# Designing a nanobody against an Elysia crispata integrase zinc-binding domain-containing protein

Target sequence: MPVSAADIAAETKKDPTLAGVLQFTQNGWPSYVDEENLKPYFQRKEELTVESGVLQWGLRVIIPQKFRQRMLQELYENHQGMNKTKAIARSYVYWPNLDRDIETYGKRM

Starting nanobody, numbered sequentially: QVQLQESGGGLVQAGGSLRLSCAASGSLSDYILMGWYRQAPGKEREFVATIQKFGLTKYADSVKGRFTISRDNAKNTVYLQMNSLKPEDTAVYYCAVARVTRSPSDEDMDYWGQGTQVTVSS

The two are predicted to dock like this:
């Protein structure tokens, strides 16, 4: 079943990293973050938005950890090559190391 | 090339409702963003609403709470449900799409419909 914006919103509030990113984006970021998992989002903080409980980086929807494998499966179902899959994913989704995850998934196929 | 056909415009009294439709030639799965824009006489075209590939929506402040954008992939169609219409909503409404792209230089992928007139009388 395709992942929906509602599914993403509900999971974002539960995701150990993204719950914090959501709170900081809505309420303000500290001047520094120590936690490695937060650093990619901190670096992009001026470009993060929240819409209906879903985090975005620009136009790209930030995908909670729980849905990343399903997302990778969906991305590969309609595309034949790794480079095309990366290009399509970059146009509308984001998570740290997205490209690496696409590569890893493609090699298992 | 993509062709977009709007329908559903017309004349309606203030407080009334209309539903606009935008039928696309070709699959909507190739587009990351579909939306509605409007242009009143003598004004610049303005953003109304967009729907993203996952179903995420965004609205102009002036229409938030009154308008709802949706899409039906089986019918290859995007809708704009307009409720509680006001005279200031009077405009030509245009459907537009943005392609799935890896690069900002793919700007020629923004396609526009011909527009449908919406007139809200007081």
């Amino acid at each position: 079943m395709p992942v929906s914006a509602a599914d993403i919103a509900a999971e974002t509030k539960k995701d150990p990293t993204l719950a914090g990113v959501l709170q900081f984006t809505q309420n303000g970021w500290p001047s520094y973050v120590d936690e490695e998992n937060l650093k990619p989002y901190f670096q992009r903080k001026e470009e993060l938005t929240v819409e209906s409980g879903v985090l975005q980086w620009g136009l790209r929807v930030i995908i909670p950890q729980k849905f990343r494998q399903r997302m990778l499966q969906e991305l590969y179902e309609n595309h034949q090559g790794m480079n095309k899959t990366k290009a399509i994913a970059r146009s509308y989704v984001y998570w740290p190391n997205l490209d690496r995850d696409i590569e890893t998934y493609g090699k298992r196929m | 090339q993509v062709q977009l056909q709007e329908s559903g415009g017309g004349l309606v009294q203030a407080g009334g409702s209309l539903r606009l439709s935008c039928a696309a030639s070709g699959s909507l799965s190739d587009y990351i963003l579909m939306g509605w824009y409007r242009q009143a006489p003598g004004k610049e075209r303005e953003f109304v609403a967009t729907i993203q590939k996952f179903g995420l929506t965004k609205y102009a402040d002036s229409v938030k709470g009154r308008f709802t954008i949706s899409r039906d992939n089986a019918k290859n169609t995007v809708y704009l449900q307009m409720n509680s219409l006001k005279p200031e909503d009077t405009a030509v409404y245009y459907c537009a799409v943005a392609r799935v792209t890896r690069s900002p230089s793919d700007e020629d992928m923004d396609y526009w419909g011909q527009g449908t007139q919406v007139t809200v009388s007081s």

All structures and outcomes here are computed, so they are plausible predictions that no experiment has checked.

## Candidate 1

Q: Binder Ile32 (CDR1) rests on target Tyr92, binder Leu56 (CDR2) on target Ala5 and Val54, and binder Arg102 (CDR3) has no steady partner. Is Ile32→Met/Leu56→Phe/Arg102→Asn predicted to out-bind the starting design?

A: No, it falls short. It has no reliable pose, and no single change can be blamed. The start remains the working design.

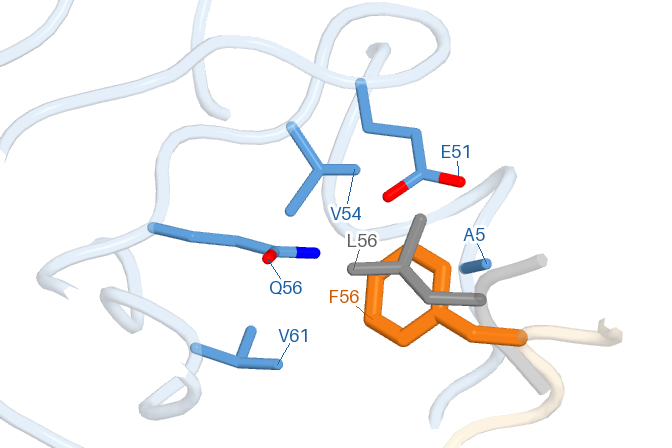
Leu56→Phe near target Ala5 and Val54, with the old side chain gray, the new one orange and target residues blue. The close-ups each come from a single predicted structure, whose polar contacts are dashed; some don't hold up in repeat predictions, and the text doesn't count them.

## Candidate 2

Q: Binder Leu56 lies against target Ala5 and Val54, while CDR3's Val100 grazes target Ser91. Is Leu56→Ile/Val100→Ala bad news for predicted binding?

A: No, it is neutral, and is not kept. The pose shifts: Ile56 adds target Glu51, Ala100 settles on target Ser91, and binder Pro104 reaches target Trp57, but binder Phe54 loses target Ile63. Gains and losses may cancel.

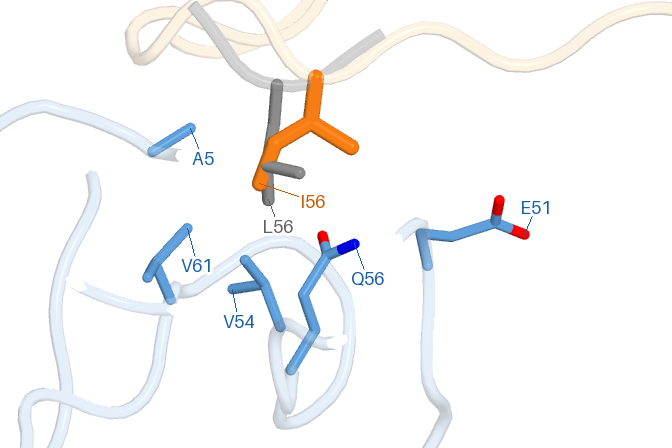
Leu56→Ile near target Ala5, Glu51 and Val54.

## Candidate 3

Q: Binder Phe54 (CDR2) nestles among target Ile8, Val61, Ile63, Met71, Tyr92 and Val93, with a backbone-to-backbone hydrogen bond to Ala5. Binder Thr101 brushes target Ser91, and binder Arg102 is unengaged. Would Phe54→Tyr/Thr101→Tyr/Arg102→Lys be a predicted upgrade?

A: No, a downgrade, with no dependable pose. Burying a hydroxyl in Phe54's greasy pocket could be costly, though the other changes may contribute.

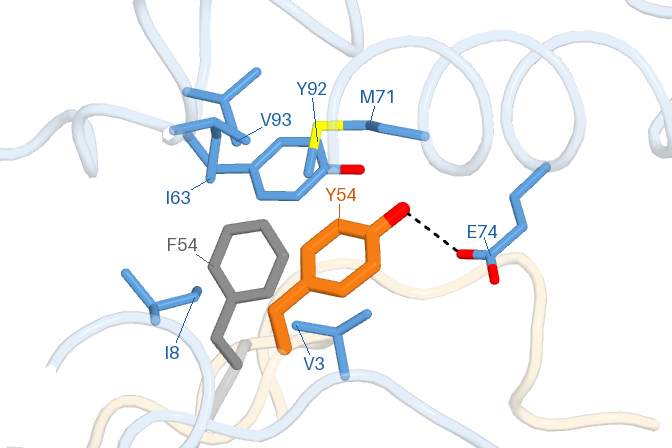
Phe54→Tyr near target Ile8, Met71 and Tyr92.

## Candidate 4

Q: Binder Ile32 contacts target Tyr92, while binder Gly55 and Thr101 skim target Ala5 and Ser91, respectively. Is Ile32→Val/Gly55→Leu/Thr101→Ala a predicted gain, loss or wash?

A: A loss, with uncertain placement. Glycine allows backbone turns that leucine disfavors, so CDR2 may be strained, but that change is not tested alone.

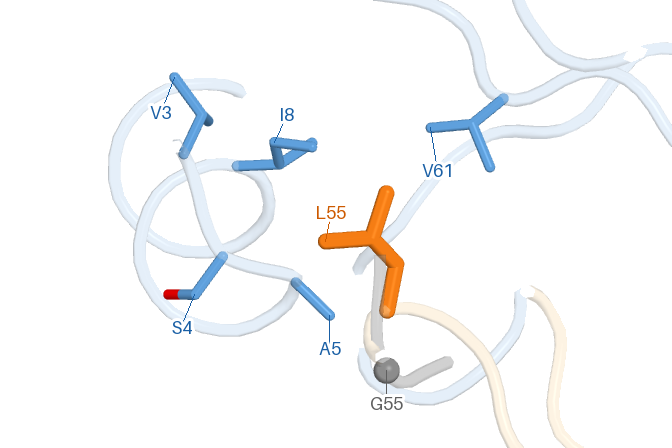
Gly55→Leu, laid onto the earlier pose, near target Ser4 and Ala5.

## Candidate 5

Q: Binder Phe54 occupies the hydrophobic pocket, and binder Leu56 covers target Ala5 and Val54. Is Phe54→Trp/Leu56→Ile expected to bind more tightly or more loosely than the working design?

A: More loosely, and no convincing pose emerges. Ile56 is tolerated in candidate 2, so suspicion falls on tryptophan, which may be too large for the pocket.

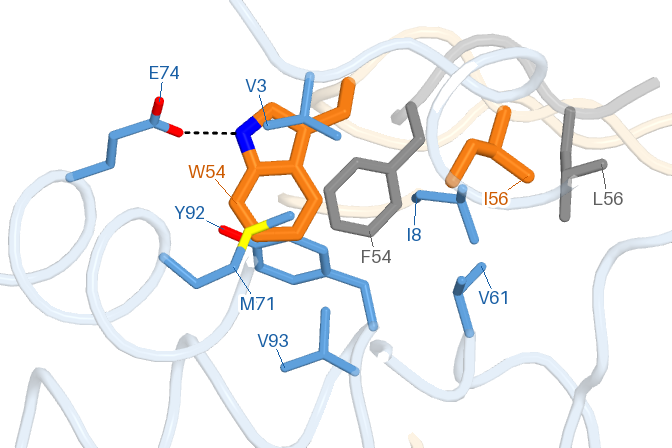
Phe54→Trp/Leu56→Ile near target Ile8, Val61 and Tyr92.

## Candidate 6

Q: Beyond binder Phe54 in its pocket, binder Lys58 and Thr101 lightly touch target Glu51 and Ser91, respectively. Would Phe54→Ser/Lys58→Tyr/Thr101→Leu be predicted to bind better or worse?

A: Worse, with the pose unresolved. Serine would leave the pocket largely empty, and tyrosine removes a positive charge near target Glu51. Either could matter.

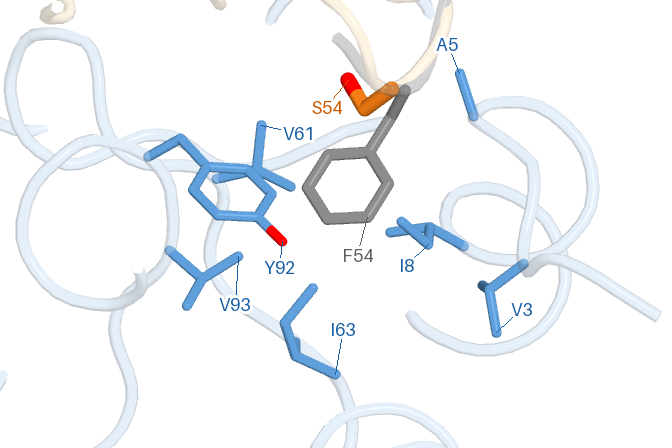
Phe54→Ser, laid onto the earlier pose, near target Ile8, Val61 and Ile63.

## Candidate 7

Q: Binder Phe54 and Leu56 both meet nonpolar surface around target Ala5. Can Phe54→Gln/Leu56→Tyr out-bind the working design in the prediction?

A: No, it falls short and finds no trustworthy pose. Glutamine's amide would probably lack hydrogen-bond partners in the pocket, and Tyr56 may add crowding.

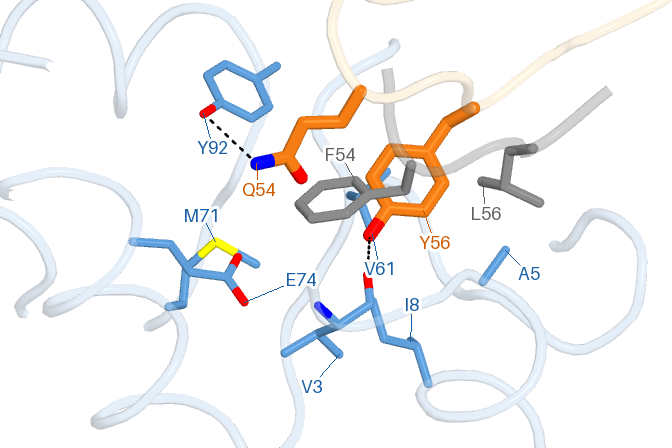
Phe54→Gln/Leu56→Tyr near target Ala5, Ile8 and Val61.

## Candidate 8

Q: Binder Ile32 leans on target Tyr92. Does Ile32→Val hurt predicted binding?

A: No, it is neutral, and Ile32 stays. Valine keeps target Tyr92 and adds Ser91, so a shorter branched side chain seems sufficient. This points to the other changes in candidate 4 as the trouble there.

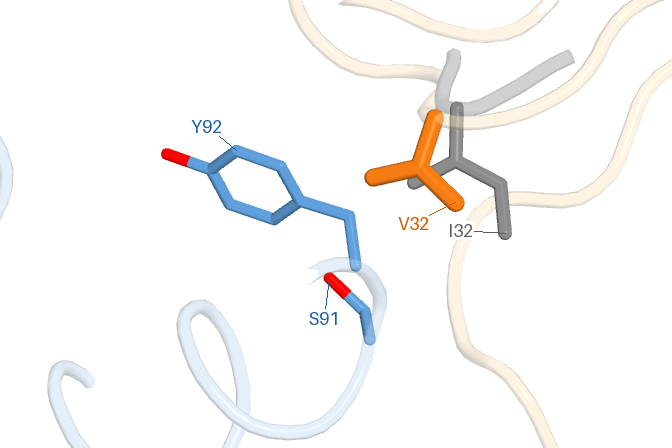
Ile32→Val near target Ser91 and Tyr92.

## Candidate 9

Q: Binder Gln52, in CDR2, only just reaches target Val61. Suppose Gln52→Leu is swapped in: is that a predicted upgrade?

A: No, a downgrade. This change alone leaves the pose uncertain. So faint a contact does not explain that; perhaps glutamine's polar group supports the loop's shape.

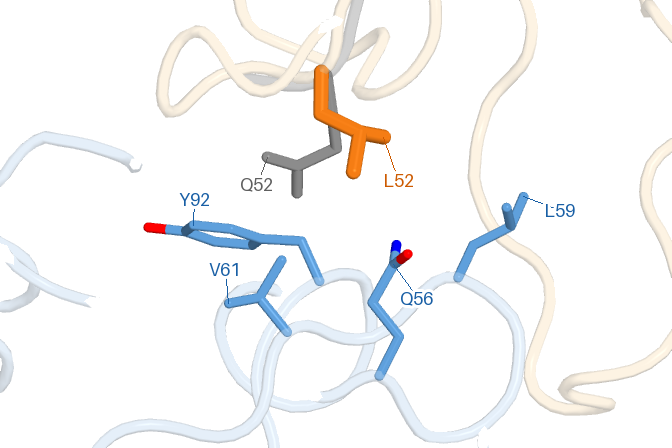
Gln52→Leu near target Gln56, Leu59 and Val61.

## Candidate 10

Q: Binder Ile32 meets target Tyr92, binder Phe54 the pocket, and binder Leu56 target Ala5 and Val54. Is Ile32→Tyr/Phe54→Ile/Leu56→Pro a predicted gain, loss or wash?

A: A loss, without a credible pose. Three contact residues change together, and proline may also distort CDR2, so the cause is unclear.

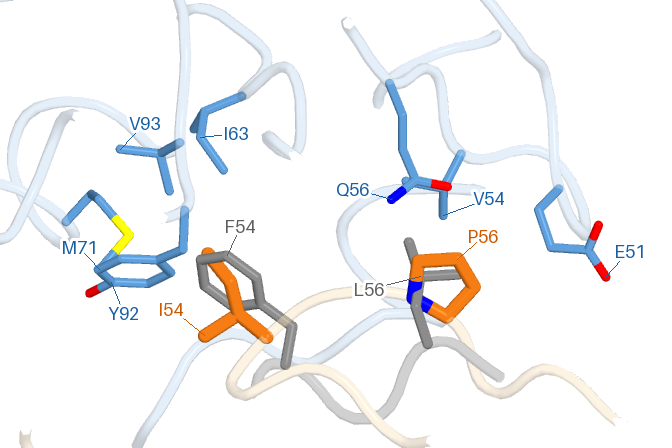
Phe54→Ile/Leu56→Pro near target Val54, Ile63 and Tyr92.

## Candidate 11

Q: Binder Phe54's ring reaches target Ile63 and Met71, while binder Leu56 lies on target Val54. Should Phe54→Ile/Leu56→Tyr bind more tightly or more loosely, as modelled?

A: More loosely, with no settled placement. Isoleucine is hydrophobic but may not fill the space of a flat ring. Tyr56 could also be responsible.

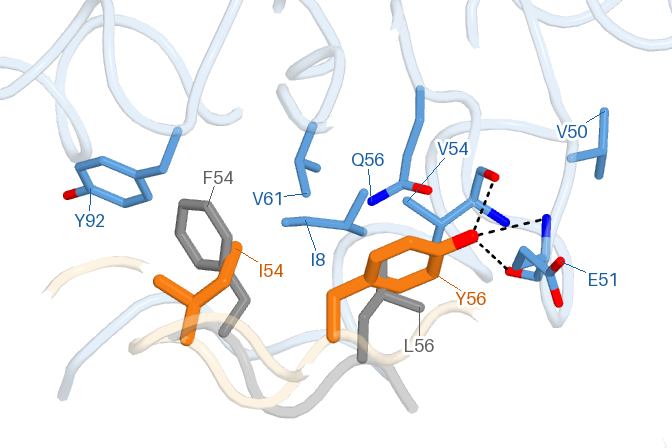
Phe54→Ile/Leu56→Tyr near target Ile8, Val54 and Val61.

## Candidate 12

Q: Binder Gln52 grazes target Val61, and binder Lys58 grazes target Glu51. Is Gln52→Val/Lys58→Arg expected to bind better or worse?

A: Worse, and the pose is unreliable. Arginine preserves the charge, so, given candidate 9, losing Gln52 is the likelier cause.

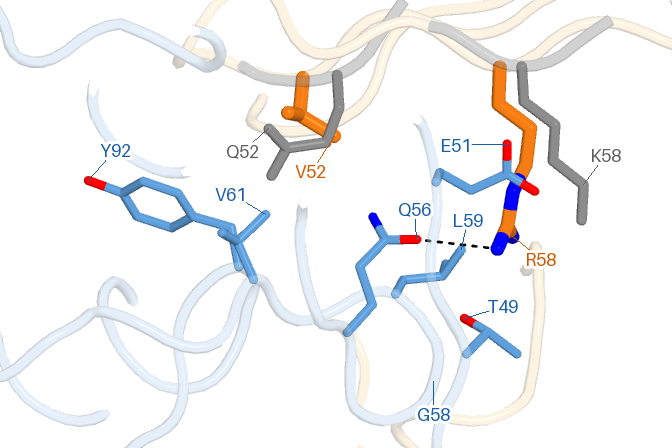
Gln52→Val/Lys58→Arg near target Glu51, Leu59 and Val61.

## Candidate 13

Q: Binder Phe54 fills the pocket, while binder Thr101 hardly meets target Ser91. Is Phe54→Thr/Thr101→Ala predicted to out-bind the working design?

A: No, it falls short, with no firm pose. Threonine is probably too small and polar for the pocket, although Ala101 may share the blame.

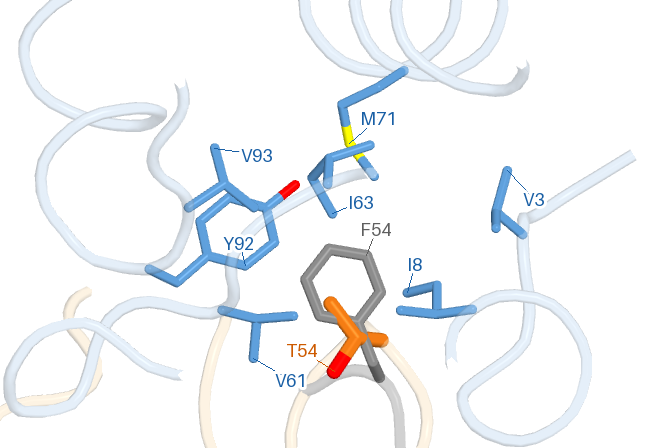
Phe54→Thr near target Ile8, Val61 and Val93.

## Candidate 14

Q: Binder Thr101 makes only a glancing contact with target Ser91. Is Thr101→Ile bad news for predicted binding?

A: No, it brings a large gain, and this becomes the working design. Ile101 lightly touches target Leu59, Ser91 and Tyr92. It keeps threonine's branching while trading the hydroxyl for hydrocarbon, which plausibly suits Leu59 and Tyr92, though such light contacts explain the gain only partly.

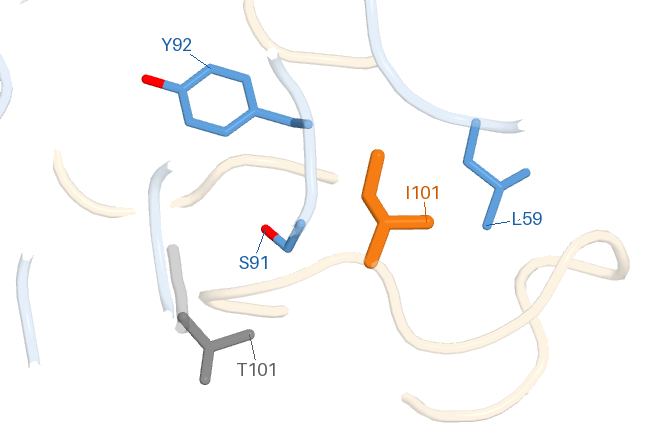
Thr101→Ile, with the old binder laid onto the new pose, near target Leu59, Ser91 and Tyr92.

## Candidate 15

Q: Binder Val100 now sits on Ile88 and Ser91 of a target helix, and binder Pro104 on target Leu59 in a loop. Would Val100→Ile/Pro104→Leu be a predicted upgrade?

A: Yes, a large one, and both changes are carried forward. Each position keeps its partners, and binder Ile101 presses onto target Ser91. The larger side chains may cover more nonpolar surface, or removing proline may let CDR3 settle.

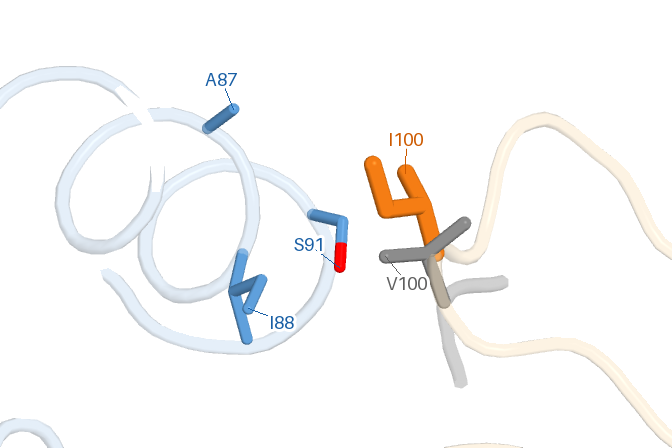
Val100→Ile near target Ala87, Ile88 and Ser91.

## Candidate 16

Q: Binder Ile100 rests against target Ile88 and Ser91. Is Ile100→Gly a predicted gain, loss or wash?

A: A loss, so Ile100 stays. Glycine gives up target Ile88 and only brushes Ser91, while binder Ile101 loses its packing on Ser91. A side chain here probably both covers the helix and steadies its neighbor.

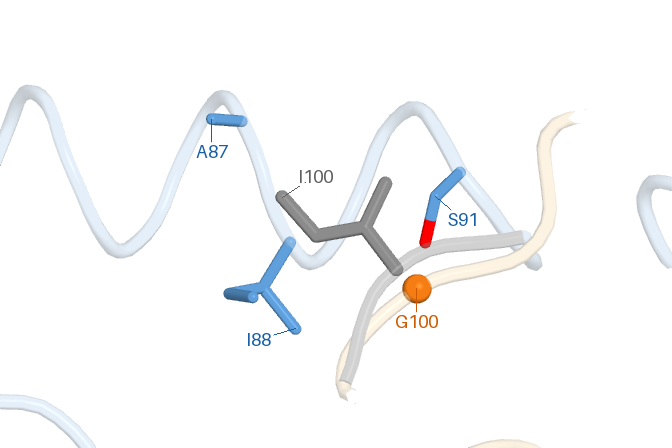
Ile100→Gly near target Ala87, Ile88 and Ser91.

## Candidate 17

Q: With binder Ile100 still on target Ile88 and Ser91, is Ile100→Val expected to bind more tightly or more loosely?

A: Neither; it binds about as well in the model and is not adopted. Valine keeps both contacts. Since undoing this half of candidate 15 costs little, Pro104→Leu likely supplies most of that gain.

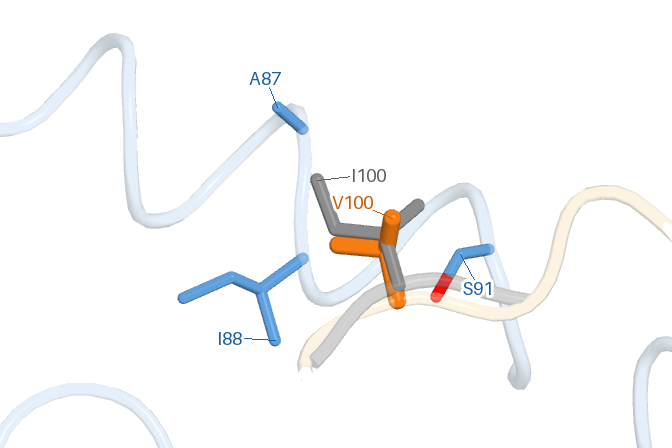
Ile100→Val near target Ala87, Ile88 and Ser91.

## Candidate 18

Q: Binder Ile32 now touches target Ile88 and Tyr92, binder Ile100 touches target Ile88 and Ser91, and binder Ser105 has no lasting contact. Would Ile32→Leu/Ile100→Leu/Ser105→Arg be predicted to bind better or worse?

A: Better, and all three enter the working design. Leu32 keeps only target Tyr92, Leu100 keeps both partners, Arg105 finds no steady one, and binder Ile101 loses its packing on target Ser91. The contacts do not explain the gain, and no change can be singled out.

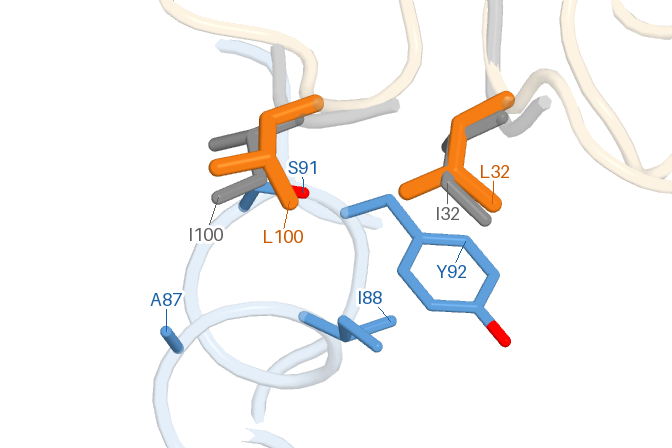
Ile32→Leu/Ile100→Leu near target Ile88, Ser91 and Tyr92.

## Candidate 19

Q: Binder Thr57 skims target Glu51, and binder Leu100 covers target Ile88 and Ser91. Binder Ile101 lies on target Leu59 and Tyr92, with a backbone hydrogen bond to Ser91. Can Thr57→Arg/Leu100→Phe/Ile101→Val out-bind the working design in the prediction?

A: No, it falls far short. Arg57 still only skims target Glu51, Phe100 adds target Ala87, and Val101 keeps Leu59 and the hydrogen bond but loses Tyr92. That lost contact or an awkward fit of the ring may be responsible.

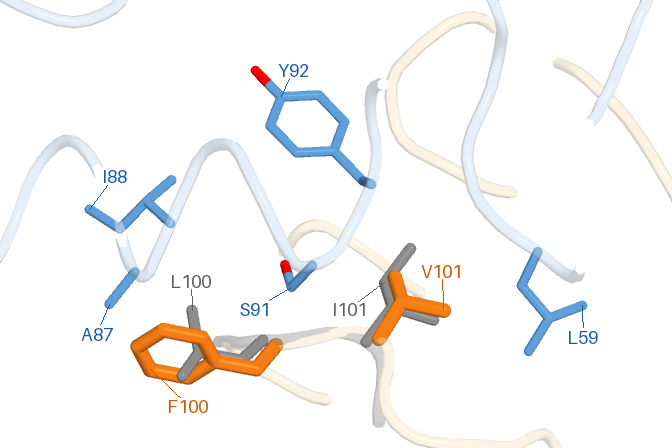
Leu100→Phe/Ile101→Val near target Leu59, Ala87, Ile88 and Tyr92.

## The final design

Candidate 18 is the best overall, with a confidently modelled interface and far better predicted binding than the start. It carries Ile32→Leu/Val100→Leu/Thr101→Ile/Pro104→Leu/Ser105→Arg.

Final sequence: QVQLQESGGGLVQAGGSLRLSCAASGSLSDYLLMGWYRQAPGKEREFVATIQKFGLTKYADSVKGRFTISRDNAKNTVYLQMNSLKPEDTAVYYCAVARLIRSLRDEDMDYWGQGTQVTVSS

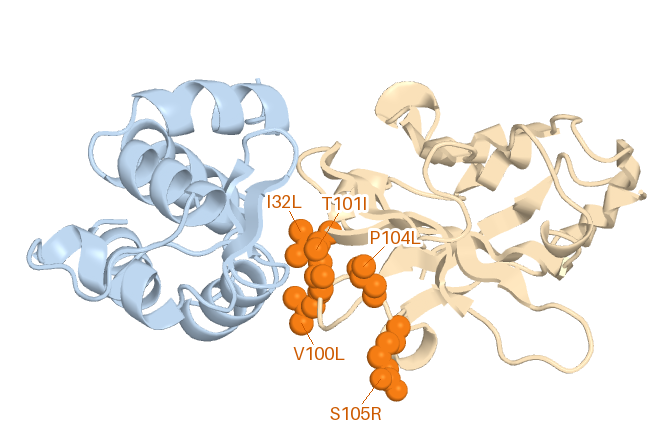
The final complex, with the target pale blue, the binder pale orange and side chains that differ from the start as orange spheres.

## What this target wants

The predictions favor keeping binder Phe54 in the pocket of target Ile8, Val61, Ile63, Met71, Tyr92 and Val93, its backbone bonded to Ala5. Every candidate replacing it fares worse, though each carries other changes. Nearby, binder Leu56 covers target Ala5 and Val54, and binder Lys58 forms a salt bridge with target Glu51. Binder Lys53 and an aliphatic residue at 32 rest on target Tyr92.

In CDR3, they favor aliphatic side chains: leucine, isoleucine or valine at 100 against target Ile88 and Ser91, isoleucine at 101 against target Leu59 and Tyr92, and leucine at 104 against target Leu59.

They disfavor glycine at binder position 100 and nonpolar replacements for Gln52. Less certainly, because the changes come in combination, they disfavor replacing binder Gly55 or placing aromatic rings at binder positions 56 and 100.